Researcher: The target is the molybdopterin synthase sulfur carrier subunit from Pseudomonadota: MSKPITLLYFAWLRERIGLAHEEIVLPDDVDTVEALIGYLRARGPRYAEALRPHETIRCAINQDFVEAGSRIHANDEVAFFPPVTGG

The starting antibody Fv, with heavy (HC) and light (LC) chains each numbered sequentially: VH: QVQLVQSGAEVKKPGASVKVSCKASGYTDLHYNIHWVRQAPGQGLEWMGWIYMSNGRTNFAQIFQGRVTLTRDTSISTAYMDLNRLKSDDTAVYYCARSEYYVPGVSYGGMEVWGAGTTVTVSS VL: DIQMTQSPSSLSASVGDRVTITCQASQDINIALNWYQQQPGKAPKLLIYDADNLETGVPSRFSGSGSGTDFTFTISSLQPEDIGTYYCQQSYLFFTFGGGTKLEIK

Predicted structure:
Amino acid sequence: MSKPITLLYFAWLRERIGLAHEEIVLPDDVDTVEALIGYLRARGPRYAEALRPHETIRCAINQDFVEAGSRIHANDEVAFFPPVTGG
Amino acid sequence: QVQLVQSGAEVKKPGASVKVSCKASGYTDLHYNIHWVRQAPGQGLEWMGWIYMSNGRTNFAQIFQGRVTLTRDTSISTAYMDLNRLKSDDTAVYYCARSEYYVPGVSYGGMEVWGAGTTVTVSS
Amino acid sequence: DIQMTQSPSSLSASVGDRVTITCQASQDINIALNWYQQQPGKAPKLLIYDADNLETGVPSRFSGSGSGTDFTFTISSLQPEDIGTYYCQQSYLFFTFGGGTKLEIK
């Protein structure tokens, strides 16, 4: 089954990736935030640079903070942004 | 180029309701919040609530819970604020304002675009 | 609710003066603090977001600082067009404005 999702990128993530948002369809086996990050990094060097392992990137699903093990469902809106710091 | 255009002034009697519109122009997507903020004559700014344009989720200040309804029409990029059971102290200028994204416990920007305001006068 | 205590409530200063306005939050809000200017008869305008970031198009004489509970807004050299009321606003949990600081130019 396909899993359509909306991705949002903020701050320097937006600049590194080159997009503010996109709609993509995920395979069924990409079912957590951690798996999604790995999937996105494999798409190309801009994604790999923006979403490095060990980067303290924050994630929200449908405007609620989530952790790496949180599950992703069809039609979710998944947002990535830097840690809350000054500038 | 990015603008929020609000509906015109309203004069209402106590007990009535009012619906104010806020049309967003110059935007290419719906991934933003529309906030409603009011200002009584000679007073400060008071946040009422927000609606997320993409999915219609809402949040309200506790004092407005049950009196305010926020809706939107995505086909015309317009948000609406309904305030019912009006009292004279609801006389104020009602602003709409846009922010990019909000998640509790995370700071990410402010309300960067504001409408010009809609004056609502409630008099007996 | 997170309360914002803004001071002073009003002040009067001369062109060229350094102006400082403060806000105190009732709890730790990290850097989730924004500053707005409202000129007479106009809608508010965002000046500073996330404590110390200058909004695009805002003159560099405006600045902000702070984190946690104590925040400061500064105009380094006051200009005639800076009249109005200044508001802080927290966005950490819901949204709360400070009471405002009315700035007059003498």

Modeller: All structures and binding effects here are computed predictions, not experimental findings.

Researcher: Do HC Pro104Thr, Ser107Tyr and Tyr108Gln, all in CDR-H3, weaken or strengthen the grip on the target?

Modeller: Neither; the predicted grip is essentially unchanged. Thr104 loses proline's faint contact with target Gln63 and Phe65, Tyr107 only brushes target Val84, and Gln108 grazes target Phe81 instead of Ala11. These contacts are marginal before and after, so the starting design remains the template.

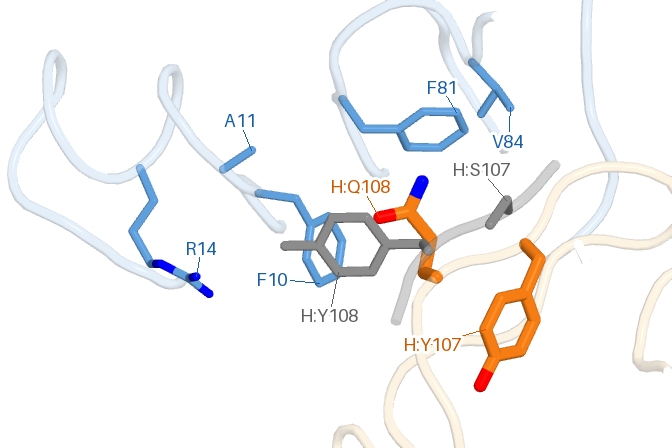
HC Tyr108Gln and Ser107Tyr near target Phe81 and Val84, with old side chains gray, new ones orange and target residues blue. The close-ups each come from a single predicted structure, whose polar contacts are dashed; the text counts only contacts that most of the models share.

Researcher: Do HC His31Glu and Tyr101Arg improve affinity?

Modeller: No, predicted affinity drops, and the variant has no reliable docking. In the template, His31 in CDR-H1 rests on target Leu8 and His21 and hydrogen-bonds to Glu77. Tyr101 in CDR-H3 covers target Leu8, Phe10, Gln63 and Ala79. A glutamate might repel Glu77, and arginine probably suits that largely nonpolar strand surface poorly, but either could be responsible.

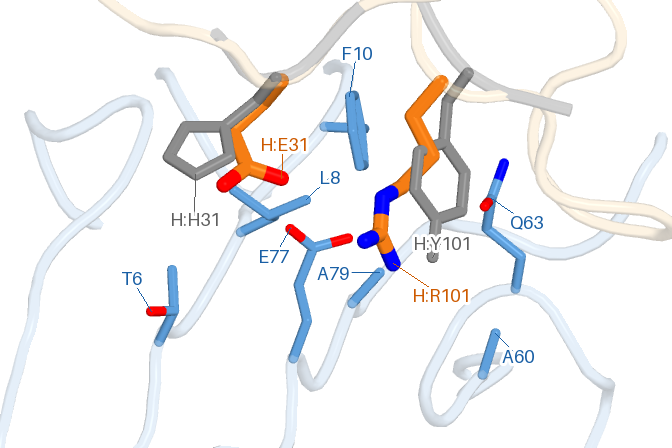
HC Tyr101Arg and His31Glu laid onto the template's pose, near target Leu8, Phe10 and Glu77.

Researcher: Would you expect HC Asn55Gly with Ser107Pro to destabilise the complex?

Modeller: No, predicted stability stays about the same. Position 55 in CDR-H2 gives up a slight touch on target Gln63, while Pro107 settles against target Val84, where serine made no lasting contact. The trade appears even, and neither swap is kept.

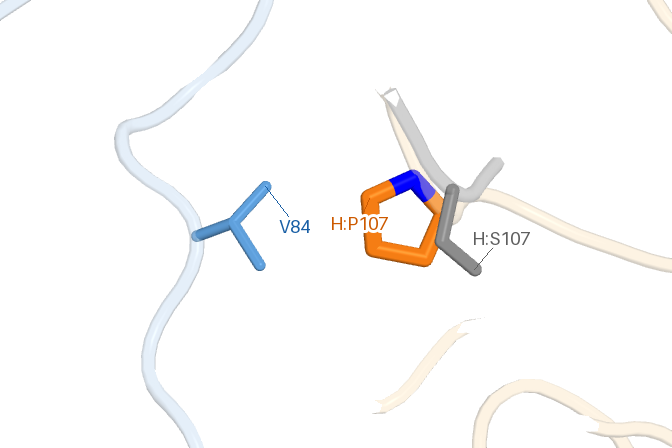
HC Ser107Pro beside target Val84.

Researcher: HC Asn55Ser with Arg57Leu would impair recognition of the target. True?

Modeller: True, predicted recognition is impaired, and the binder's placement becomes uncertain. Arg57 in CDR-H2 forms a salt bridge with target Asp64 and a hydrogen bond to the backbone of target Asn62. A leucine side chain can make neither. Since Asn55 only grazes the target, losing the arginine is the likelier cause.

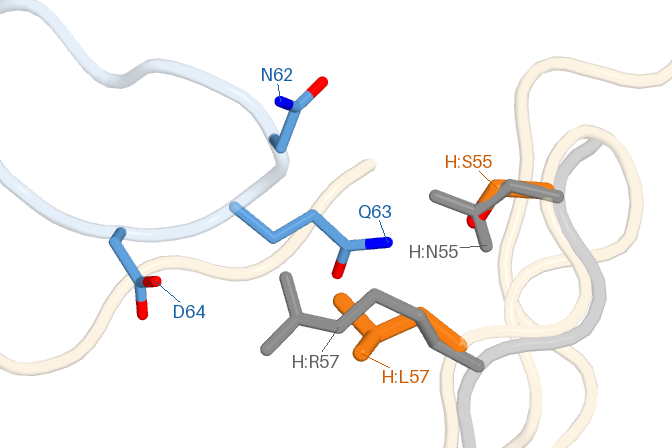
HC Arg57Leu and Asn55Ser near target Asn62, Gln63 and Asp64.

Researcher: Is HC Tyr108Leu a stronger or a weaker candidate?

Modeller: Stronger, the predictions suggest. The tyrosine hardly reaches target Ala11, whereas leucine packs against target Phe81, and HC Tyr101 gains a hydrogen bond to target Glu77. A branched nonpolar side chain seems to fit this aromatic surface better than tyrosine or the earlier glutamine. This variant becomes the template.

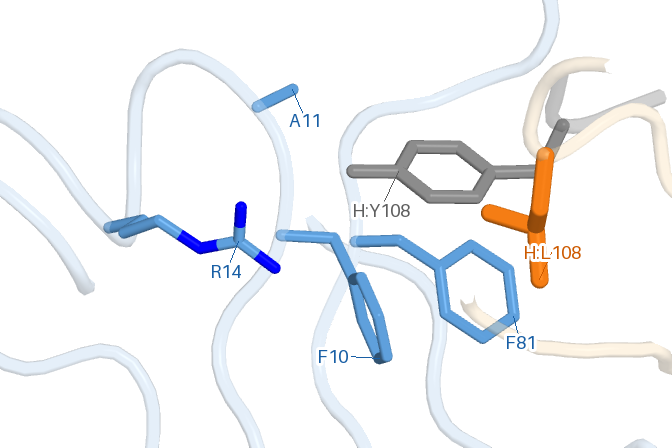
HC Tyr108Leu near target Phe10, Ala11 and Phe81.

Researcher: Is binding better after HC Tyr52Phe, Val103Ala and Leu108Met?

Modeller: No, it is predicted to be far worse, with no dependable pose. Phenylalanine lacks the hydroxyl that lets Tyr52 in CDR-H2 hydrogen-bond to target Glu77. Alanine offers less surface than Val103 lays on target Ala60, Gln63 and Phe65, and methionine may fit target Phe81 differently. Their shares of the loss cannot be separated.

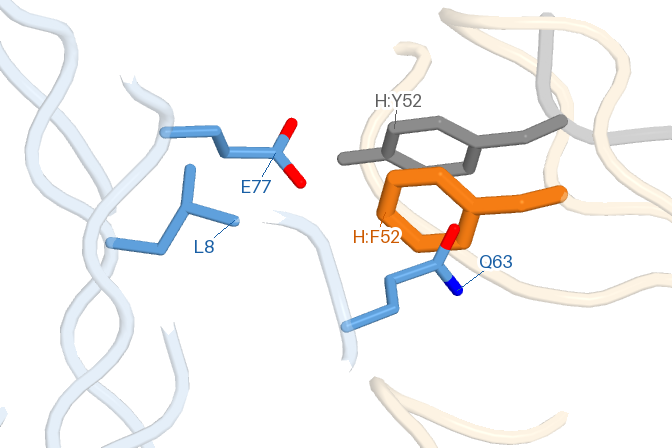
HC Tyr52Phe near target Leu8, Gln63 and Glu77.

Researcher: What do HC Tyr52Asn, HC Tyr102Phe and LC Ile31Arg do to the grip?

Modeller: They weaken the predicted grip greatly, leaving the docking unresolved. Asparagine is probably too short to replace Tyr52 against target Glu77. LC Ile31, in CDR-L1, rests on target Val84, an unpromising neighbour for a charge. HC Tyr102 only skims target Gln63, so the other swaps are more obvious suspects.

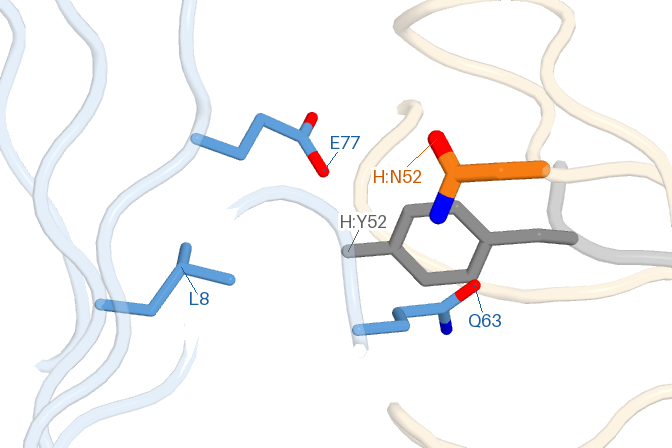
HC Tyr52Asn near target Leu8, Gln63 and Glu77.

Researcher: Does affinity improve with HC Asn33Ala and Tyr102Ser?

Modeller: No, predicted affinity falls sharply, and no convincing pose emerges. Both original residues make only glancing contact with target Gln63, which does not explain so large a loss. They may instead support the shapes of CDR-H1 and CDR-H3.

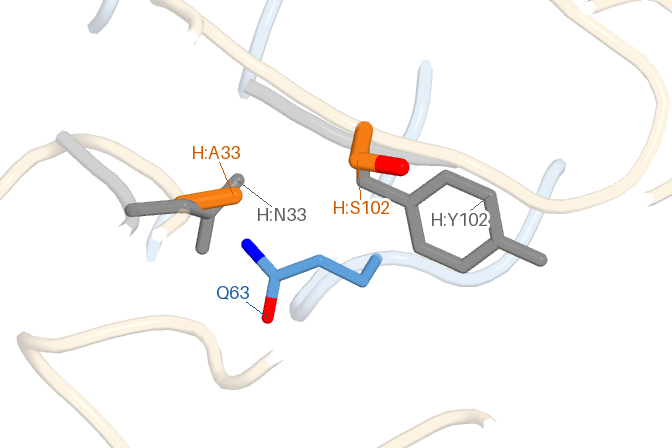
HC Tyr102Ser and Asn33Ala near target Gln63.

Researcher: Would HC Tyr101Arg with Leu108Val destabilise the complex?

Modeller: Yes, severely, according to the prediction, and the binding position is uncertain. Arginine again puts a charge where Tyr101 covers target Leu8, Phe10 and Ala79. Valine is shorter than leucine and may fall short of target Phe81. Both variants with Arg101 fare badly, though neither isolates it.

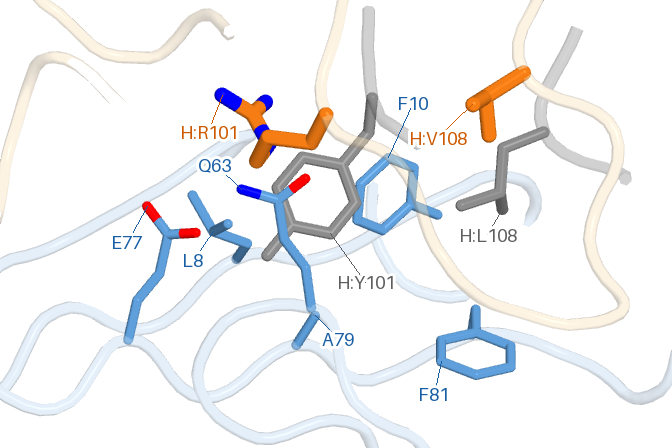
HC Tyr101Arg and Leu108Val near target Leu8, Phe10, Ala79 and Phe81.

Researcher: HC Asp29Tyr with Leu108Ala would impair recognition. True?

Modeller: True, predicted recognition is badly impaired, with no trustworthy docking. In this template, Asp29 in CDR-H1 hardly touches target His21. Alanine removes most of the side chain that meets target Phe81, a plausible cause, although the bulky new tyrosine could also interfere. The template still differs from the start only by Leu108.

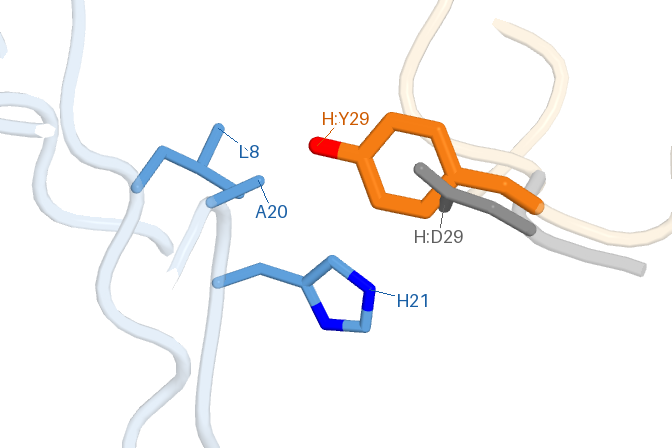
HC Asp29Tyr near target Leu8, Ala20 and His21.

Researcher: Do HC Tyr101Met, Pro104Arg and Val106Tyr make a stronger or a weaker candidate?

Modeller: A stronger one, by prediction. Met101 loses tyrosine's contacts with target Ala79 and Glu77, but keeps Leu8, Phe10 and Gln63 and adds Phe81. Where Val106 meets only target Phe81, Tyr106 also covers Phe65 and Val84 and hydrogen-bonds to the Pro82 backbone. Arg104, like the proline, stays marginal. New hydrogen bonds also join HC Ser54 to target Glu77, and the HC Tyr102 backbone to target Gln63. Broader nonpolar packing probably helps, though no swap earns sole credit. All three enter the template.

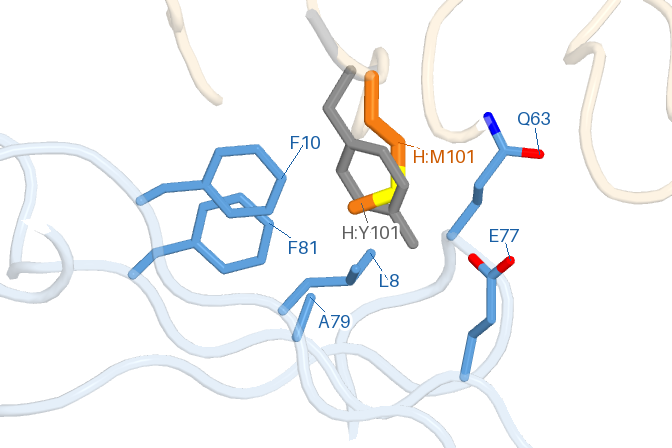
HC Tyr101Met near target Leu8, Phe10, Gln63 and Phe81.

Researcher: Is binding better after HC Glu112Asp and LC Phe94Gly?

Modeller: Yes, predicted binding is better, and both are kept. Neither position, in CDR-H3 and CDR-L3 respectively, has a stable target contact before or after. HC Val103 regains packing against target Ala60, which hints at a loop adjustment, but direct contacts do not explain the gain.

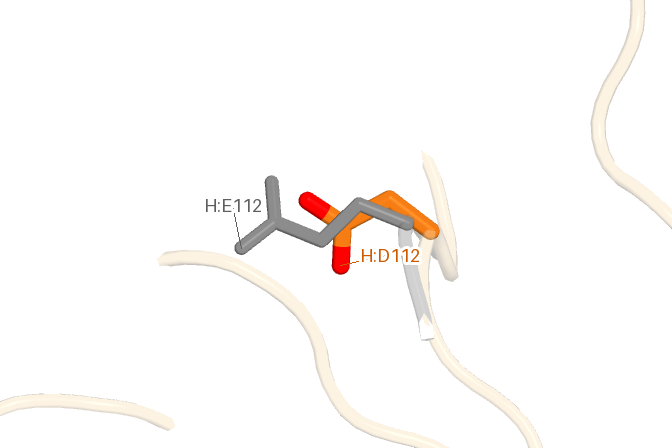
HC Glu112Asp, with no target residue close enough to be drawn.

Researcher: Does HC Tyr52Leu weaken or strengthen the grip?

Modeller: It weakens the predicted grip greatly. Tyrosine packs against target Gln63 and Glu77 and hydrogen-bonds to the latter; leucine merely brushes them. HC His31 also loses its bond to target Glu77, and HC Met101 comes off target Phe81. A new backbone hydrogen bond between HC Arg104 and target Gln63 does not compensate. This lone swap shows that Tyr52 matters, probably through both ring and hydroxyl, so it stays.

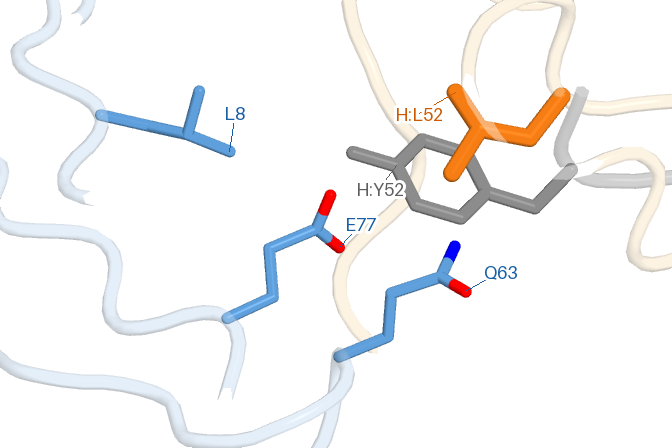
HC Tyr52Leu near target Leu8, Gln63 and Glu77.

Researcher: Do HC His31Phe and Met53Pro improve affinity?

Modeller: Yes, predicted affinity improves. Phe31 cannot hydrogen-bond as histidine can, but it packs across target Thr6, Leu8, His21 and Glu77, suggesting that this surface rewards a larger, uncharged ring. Position 53 stays clear of the target, though proline may stiffen CDR-H2. HC Thr28 replaces HC Asp29 against target His21, HC Asn55 hydrogen-bonds to target Gln63, and HC Val103 leaves target Ala60. The pair joins the template, with the credit undivided.

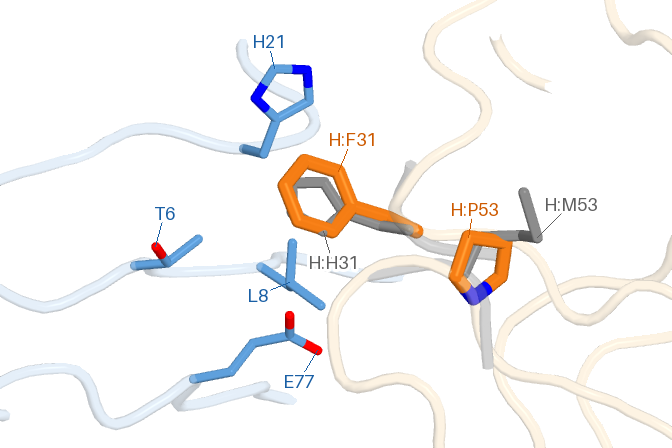
HC His31Phe and Met53Pro near target Thr6, Leu8, His21 and Glu77.

Researcher: Would HC Tyr52Glu, Arg57Gln and Met101Leu destabilise the complex?

Modeller: Yes, the predicted loss is large, and no credible pose remains. Glu52 would bring a negative charge beside target Glu77, Gln57 cannot form the salt bridge to target Asp64, and branched Leu101 may not match methionine's reach across target Leu8, Phe10 and Phe81. Any of these could contribute, and none is kept.

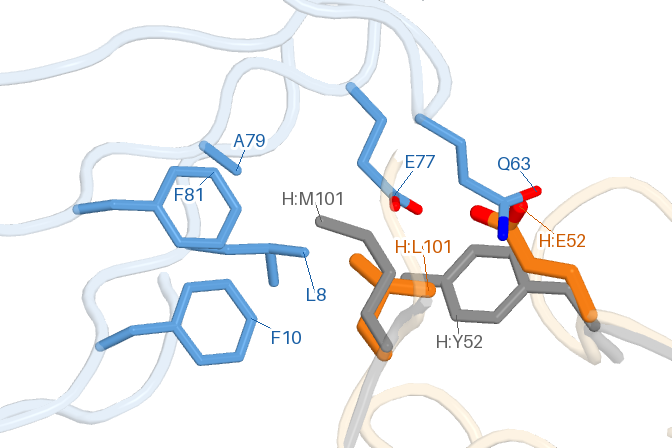
HC Met101Leu and Tyr52Glu laid onto the template's pose, near target Leu8, Phe10, Glu77 and Phe81.

Researcher: Which design is best overall?

Modeller: The template carrying HC His31Phe, Met53Pro, Tyr101Met, Pro104Arg, Val106Tyr, Tyr108Leu and Glu112Asp, plus LC Phe94Gly. It is predicted to bind far better than the start, with a confidently modelled interface.

Its sequence is: VH: QVQLVQSGAEVKKPGASVKVSCKASGYTDLFYNIHWVRQAPGQGLEWMGWIYPSNGRTNFAQIFQGRVTLTRDTSISTAYMDLNRLKSDDTAVYYCARSEMYVRGYSLGGMDVWGAGTTVTVSS VL: DIQMTQSPSSLSASVGDRVTITCQASQDINIALNWYQQQPGKAPKLLIYDADNLETGVPSRFSGSGSGTDFTFTISSLQPEDIGTYYCQQSYLGFTFGGGTKLEIK

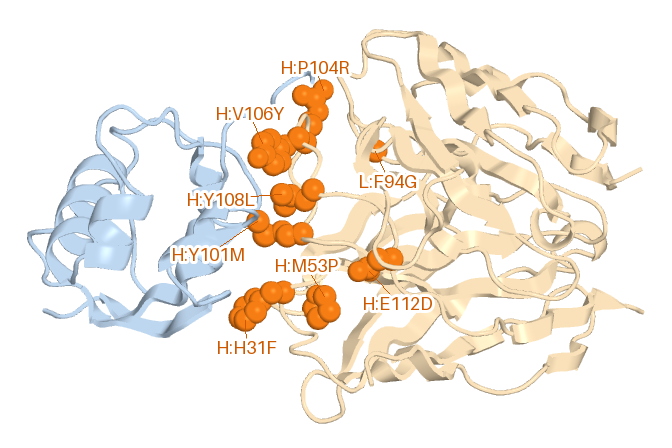
The whole final complex, with the target pale blue, the binder pale orange and side chains that differ from the start as orange spheres.

Researcher: What does this target want from a binder?

Modeller: The predictions favor broad nonpolar coverage of target Leu8, Phe10, Phe65, Phe81 and Val84. The best design supplies it with aromatic rings at HC 31 and 106, flexible methionine at HC 101, valine at HC 103 and leucine at HC 108.

Around that patch, they favor matched polar partners: HC Tyr52 and Ser54 for target Glu77, HC Asn55 and the Tyr102 backbone for target Gln63, HC Arg57 for target Asp64, and HC Glu100 for its salt bridge to target Arg14. HC 104 and 107 appear tolerant.

Above all, they argue against replacing HC Tyr52. On evidence from combined swaps only, they also disfavor removing HC Arg57, placing charges at HC 31 or 101, shrinking HC 103 or 108, and trimming HC Asn33 and Tyr102 together.